# Side-chain swaps in a nanobody against a DprA winged helix domain

The target is a DprA winged helix domain-containing protein from an Acidobacteriota bacterium, possibly just one domain of it: MRLALTPETGAESPGAQTASLFQEPSLSPHEKKIYKVLKADEAMHLDEIIEKLELELSSSEIFAAMFELELAGKVKQRPGKNFVRSFSLTCF

The starting binder is a nanobody (VHH): EVQLVESGGGVVQPGGSLRLSCVASRIISSNSDRAWYRQTPGNQRDWLATIMSSDKTYYADSVKGRFTVSRDNAKNTVYLQMNSLRPEDTALYYCRDFDTGYWGQGTLVTVSS

Structure prediction before any mutation:
Amino acid sequence: MRLALTPETGAESPGAQTASLFQEPSLSPHEKKIYKVLKADEAMHLDEIIEKLELELSSSEIFAAMFELELAGKVKQRPGKNFVRSFSLTCF
Amino acid sequence: EVQLVESGGGVVQPGGSLRLSCVASRIISSNSDRAWYRQTPGNQRDWLATIMSSDKTYYADSVKGRFTVSRDNAKNTVYLQMNSLRPEDTALYYCRDFDTGYWGQGTLVTVSS
């Protein structure tokens, strides 16, 4: 009988540990919005990214979240001011 | 060779001002987009301000109204004017060129009495 004699959920780290096993890393709400406007195979100019999101995110939110996506390997810079979604070698 | 050089860091009292410079080598276009970041010990680097080739500027909320980014294309230089400095502004300050993705080595700013 596999009744929960110990509530193991209290010992687990916060967040969706199961989702992190085989799914893409959790993006912040601001990072998700940026990621959604980007394309996988076509770079988008930074000015266009800012214009598409200016009613939803402040400039600080856009530039901060863009940098976080870049550090996470989710966004890559192409020549000039152009950005594209990046593929991870360990796609989940 | 170093492509971006930050300078102007130092020790300053709370409430004081400092002007940082970022000089780019001739290999980097004078008409590029550039940005300032800072890093405190034990933390990831944080974005502060961006100046576009069009001279349009953007600021992080934590520094808006206190910091001003500007450029002098003839000198291939971008500046960060920092006013009303606080101890939490103590950090290594880095310059980045967006066209190349290149970073400078950083200049230390210490705000303490």

The site spans a helical face, including the target's hydrophobic F63 and F67 and acidic E70, and a neighboring strand and loop from Q77 to K81. The binder covers F67 with framework residues Y37, R45 and W103, meets F63 with W47, CDR2 and CDR3, and reaches the loop with CDR1 and CDR3. Numbering is sequential along each chain, not by antibody convention.

Every structure and binding outcome here is a prediction, with no experimental measurement behind it. Each mutant is built on and compared with the incumbent, the best design so far, initially the starting nanobody. Swaps always name binder residues.

## Y58D/Y59L

In CDR2, Y58 rests against the target's S59 and F63, while Y59 grazes S60. Does Y58D/Y59L give the target a stronger partner than the incumbent?

Result: No, a far weaker one is predicted, with no reliable placement. Aspartate probably suits F63's greasy ring poorly, though Y59L may contribute.

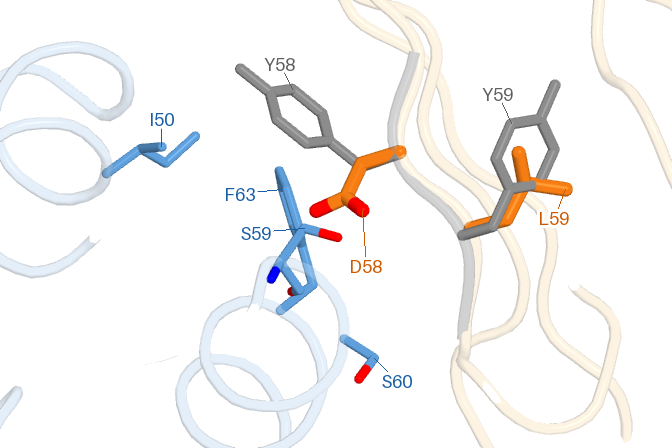
Y58D/Y59L overlaid on the incumbent's pose near target S59, S60 and F63, with old side chains gray, new ones orange and target residues blue. These views use one predicted model apiece and draw its polar contacts as dashes; the text goes by what most predictions agree on, which may be fewer bonds.

## D33E

CDR1's D33 forms a salt bridge with the target's K81. Is D33E a better binder, worse or equivalent?

Result: Worse, as modelled. The longer glutamate keeps both packing and salt bridge, so contacts do not explain the decline.

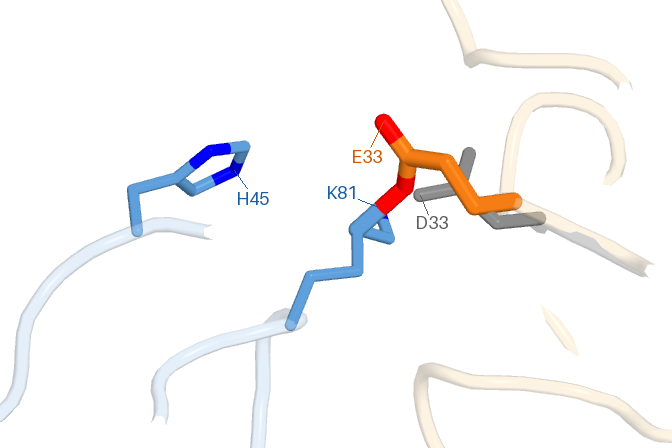
D33E beside target H45 and K81.

## Y58R/D99N

Y58 covers the target's S59 and F63; CDR3's D99 brushes Q77, G80 and K81. Would Y58R/D99N be a step backward?

Result: Yes, predicted binding worsens sharply, and the docking is uncertain. Arginine may be too polar beside F63, but D99N is not tested separately.

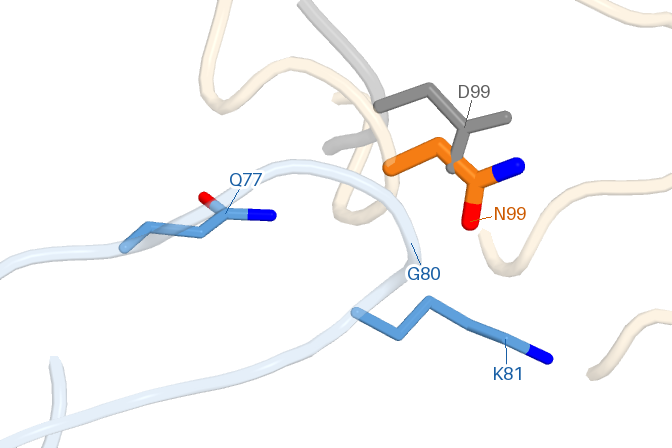
D99N near target Q77, G80 and K81.

## Y58E/Y59N

These tyrosines meet the target's S59, S60 and F63. Should Y58E/Y59N go into affinity maturation?

Result: No; it is predicted to undermine binding badly, leaving no dependable pose. Charge at 58 is again the suspect, although asparagine could also matter.

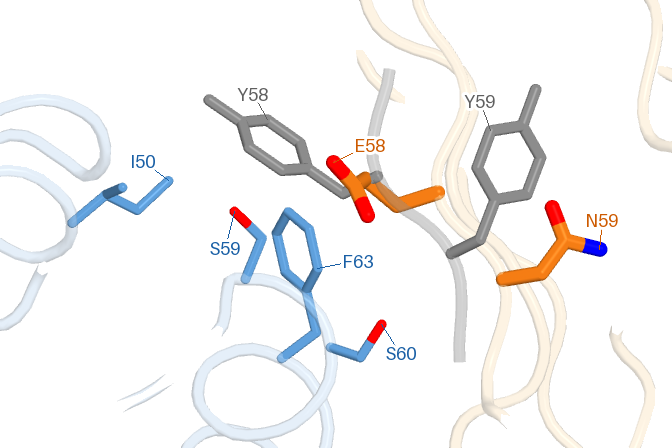
Y58E/Y59N near target S59, S60 and F63.

## D99S

D99 lightly touches the target's Q77, G80 and K81. Does D99S make a stronger partner?

Result: No, a weaker one by prediction, despite a new backbone hydrogen bond with G80. Aspartate's negative charge may be useful near the positive K81.

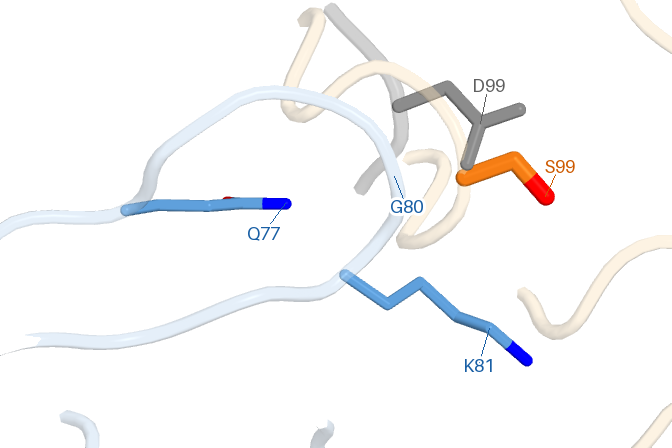
D99S beside target Q77, G80 and K81.

## R96H/F98K

In CDR3, R96 pairs with the target's E70; F98 lies against L46 and F63 and hydrogen-bonds to Q77 through its backbone. Evaluate R96H/F98K: better, worse or equivalent?

Result: Far worse in the prediction, with no trustworthy arrangement. Histidine likely forfeits the salt bridge, while lysine brings charge to a hydrophobic patch; either could be responsible.

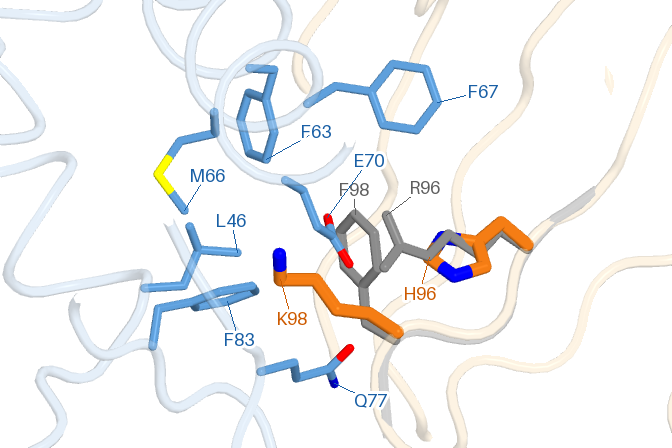
R96H/F98K overlaid on the incumbent's pose near target L46, F63, E70 and Q77.

## M52L/D99Q

CDR2's M52 touches the target's F63, and D99 skims the loop at G80 and K81. Would M52L/D99Q set the binder back?

Result: Yes, modelled binding falls steeply and placement is unresolved. Branched leucine may fit less well than flexible methionine, or losing aspartate's charge may hurt.

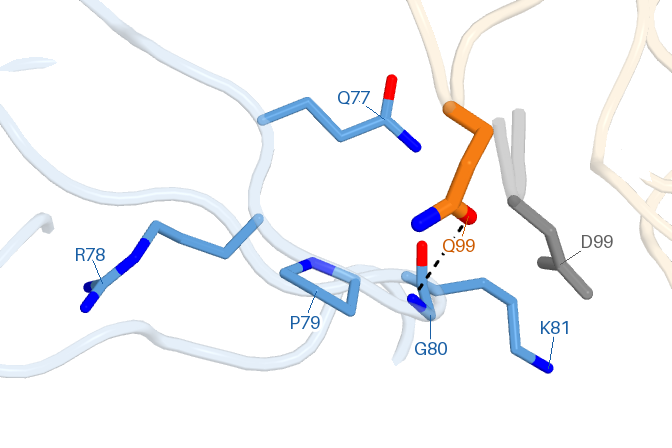
D99Q beside the target's Q77 to K81 stretch.

## F98M

F98's ring contacts the target's L46 and F63, and its backbone bonds to Q77. Does F98M belong in affinity maturation?

Result: Optional; predicted binding is about the same, and the incumbent keeps F98. Methionine loses the packing but retains the hydrogen bond, suggesting that a ring is dispensable here.

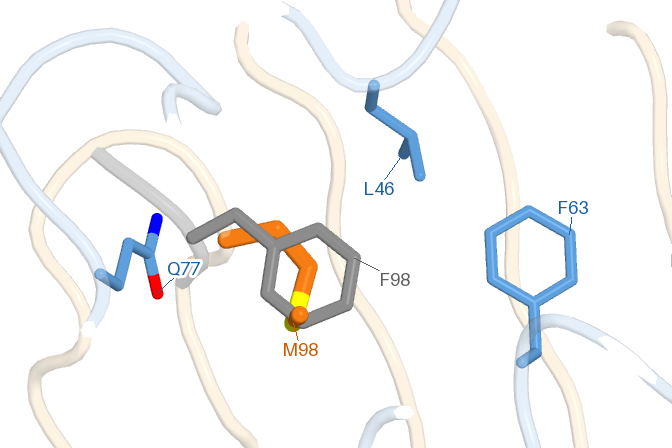
F98M near target L46, F63 and Q77.

## S53W/R96I

CDR2's S53 has no steady contact; R96 bridges to the target's E70. Does S53W/R96I offer a stronger partner?

Result: No, a much weaker one is expected, without a settled pose. Isoleucine cannot pair with glutamate, a plausible cause, though tryptophan's bulk may also interfere.

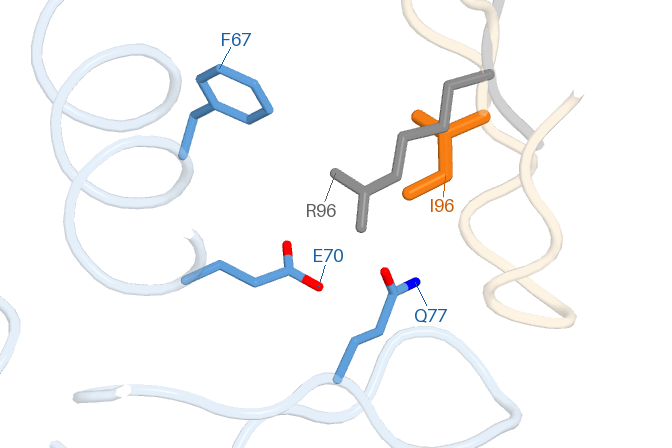
R96I near target F67, E70 and Q77.

## G101I

CDR3's G101, lacking a side chain, only just reaches the target's Q77. Is G101I better, worse or equivalent?

Result: A better binder by prediction, and the new incumbent. Isoleucine settles against Q77 and P79. Nearby, F98 gains contact with the target's F83 and a backbone bond with K81, while T100 gains a backbone bond to Q77. The branched hydrophobic side chain probably fills vacant space and steadies CDR3.

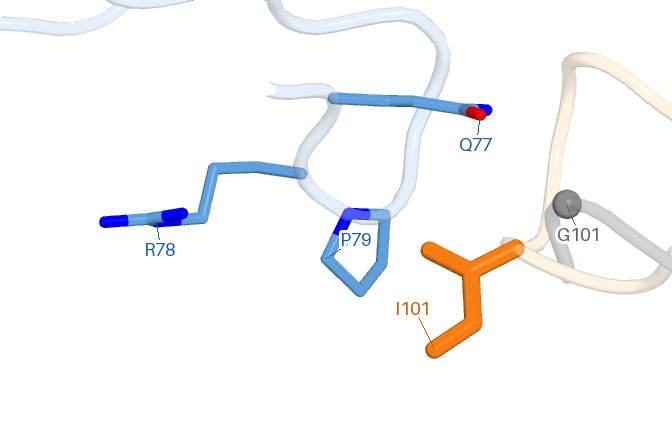
G101I beside target Q77, R78 and P79.

## Y59W/D99R

In this incumbent, Y59 makes a backbone hydrogen bond to the target's S60; D99 makes one with G80 and leans on K81. Would Y59W/D99R be a step backward?

Result: Yes, computed binding worsens greatly, with no credible docking. Arginine may repel K81, or tryptophan may crowd its surroundings.

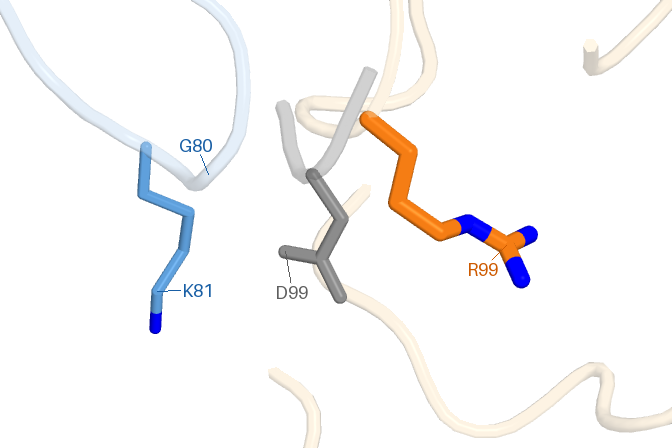
D99R overlaid on the incumbent's pose near target G80 and K81.

## Y58F/F98W

Y58 contacts the target's S59 and F63. F98 now touches L46, F63, K81 and F83, with backbone bonds to Q77 and K81. Should Y58F/F98W enter affinity maturation?

Result: Yes; it is predicted to boost binding and becomes the incumbent. F58 keeps tyrosine's contacts. W98 retains L46, F63, K81 and the Q77 bond but loses F83 and the K81 bond. D99's packing on K81 and T100's bond to Q77 also disappear. These losses leave the gain unexplained, and neither swap can claim it alone.

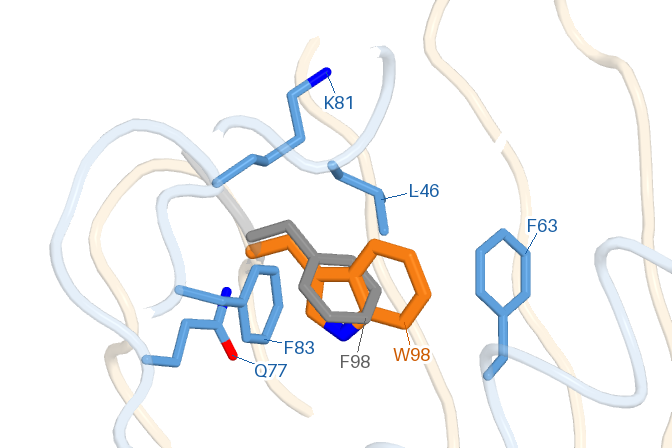
F98W among target L46, F63, Q77, K81 and F83.

## F58Y/R96Y

F58 sits against the target's S59 and F63; R96 pairs with E70 and now hydrogen-bonds to Q77. Does F58Y/R96Y yield a stronger partner?

Result: No, a far weaker one is predicted, its position uncertain. Earlier incumbents tolerate Y58, so losing arginine's charge is the likelier cause.

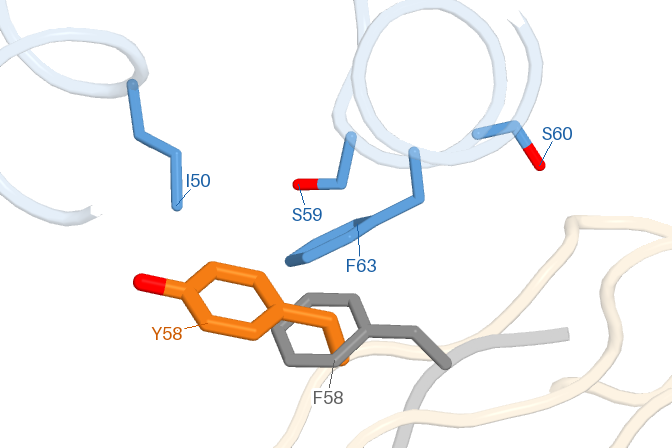
F58Y near target S59, S60 and F63.

## D33T/Y59P

D33 bridges to the target's K81, and Y59's backbone bonds to S60. Evaluate D33T/Y59P: better, worse or equivalent?

Result: Better, as computed, and both swaps join the incumbent. T33 still touches K81 without a salt bridge, P59 preserves the S60 bond, and W98 regains the backbone bond with K81. Proline may stiffen the backbone, or threonine may let K81 settle against CDR3; their contributions cannot be separated.

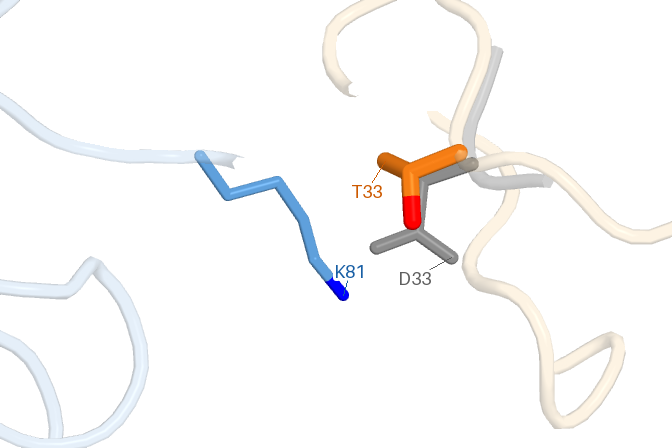
D33T beside target K81.

## S53T/F58L

S53 makes no lasting contact, while F58 covers the target's S59 and F63. Would S53T/F58L be a setback?

Result: Yes, predicted binding worsens. T53 grazes K81, and L58 keeps the same neighbors. Leucine may match F63 less well than a flat ring does, though threonine could share the blame.

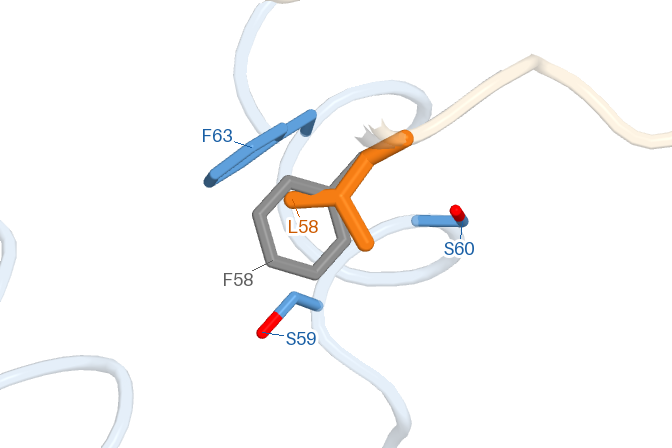
F58L near target S59, S60 and F63.

## T50K/F58Y

CDR2's T50 and F58 both touch the target's F63. Should T50K/F58Y advance to affinity maturation?

Result: No; it is expected to damage binding severely, and no convincing pose emerges. With Y58 tolerated earlier, the long, charged lysine beside F63 is the more probable problem.

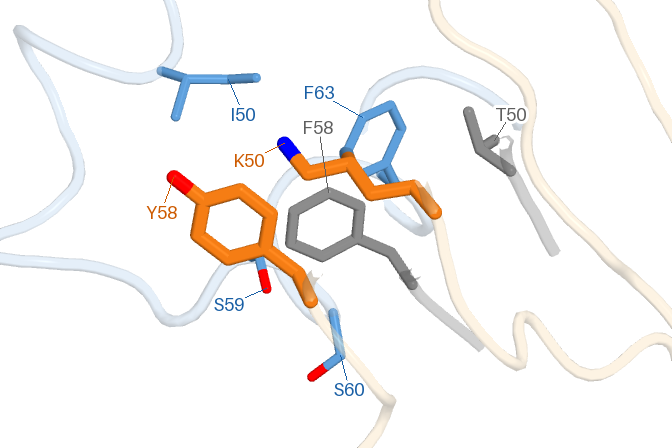
T50K/F58Y near target S59, S60 and F63.

## F58L/I101T

F58 meets the target's S59 and F63; I101 now spans Q77, R78 and P79. Does F58L/I101T give the target a stronger partner?

Result: No, a far weaker one in the model. L58 keeps its contacts, but T101 reaches only Q77. W98 gains F83 yet loses its K81 bond, T33 leaves K81, and W47 loses contact with F67. The drop exceeds that of S53T/F58L, suggesting that smaller, polar threonine supports CDR3 poorly.

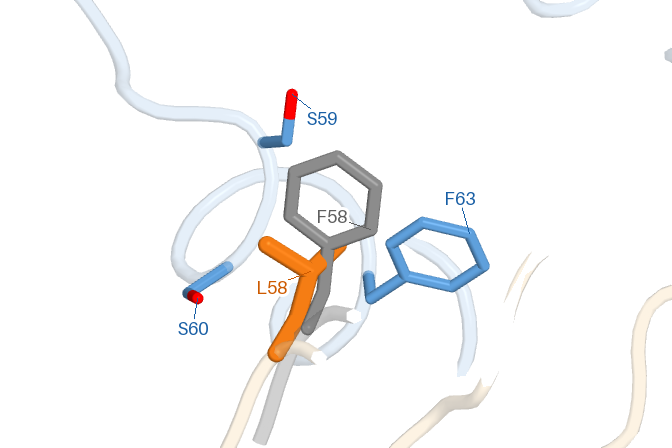
F58L beside target S59, S60 and F63.

## The resulting design and the target's preferences

The best design carries D33T/Y58F/Y59P/F98W/G101I: EVQLVESGGGVVQPGGSLRLSCVASRIISSNSTRAWYRQTPGNQRDWLATIMSSDKTFPADSVKGRFTVSRDNAKNTVYLQMNSLRPEDTALYYCRDWDTIYWGQGTLVTVSS

It is predicted to bind far better than the starting nanobody, with a confidently modelled interface.

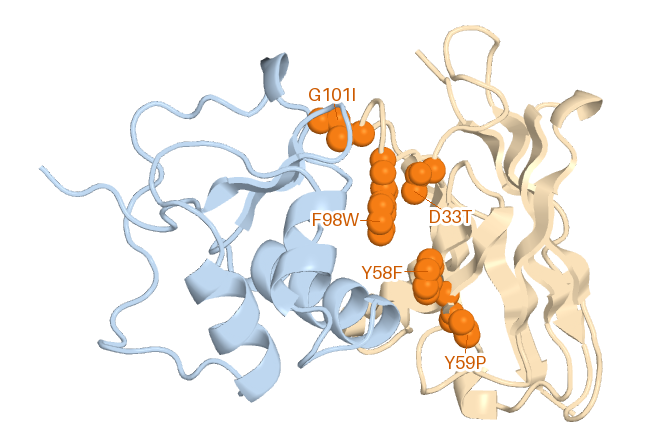
The final complex, with the target pale blue, the binder pale orange and side chains that differ from the start as orange spheres.

The predictions favor uncharged, largely hydrophobic cover for the target's L46, F63 and F67, supplied by binder Y37, W47, T50, M52, F58 and W98. Position 58 does best with an aromatic ring, while 98 also tolerates methionine in the starting design. The clearest single gain is isoleucine at 101, against the target's Q77 to P79.

They also favor keeping R96 opposite the target's E70 and D99 beside G80 and K81. Threonine at 33 and proline at 59 are favored as a pair, so a salt bridge from 33 to K81 appears unnecessary.

The predictions discourage glutamate at 33 and serine at 99. On the less direct evidence of paired swaps, they also argue against charge at 50, 58 or 98, replacing R96, and a smaller, polar side chain at 101.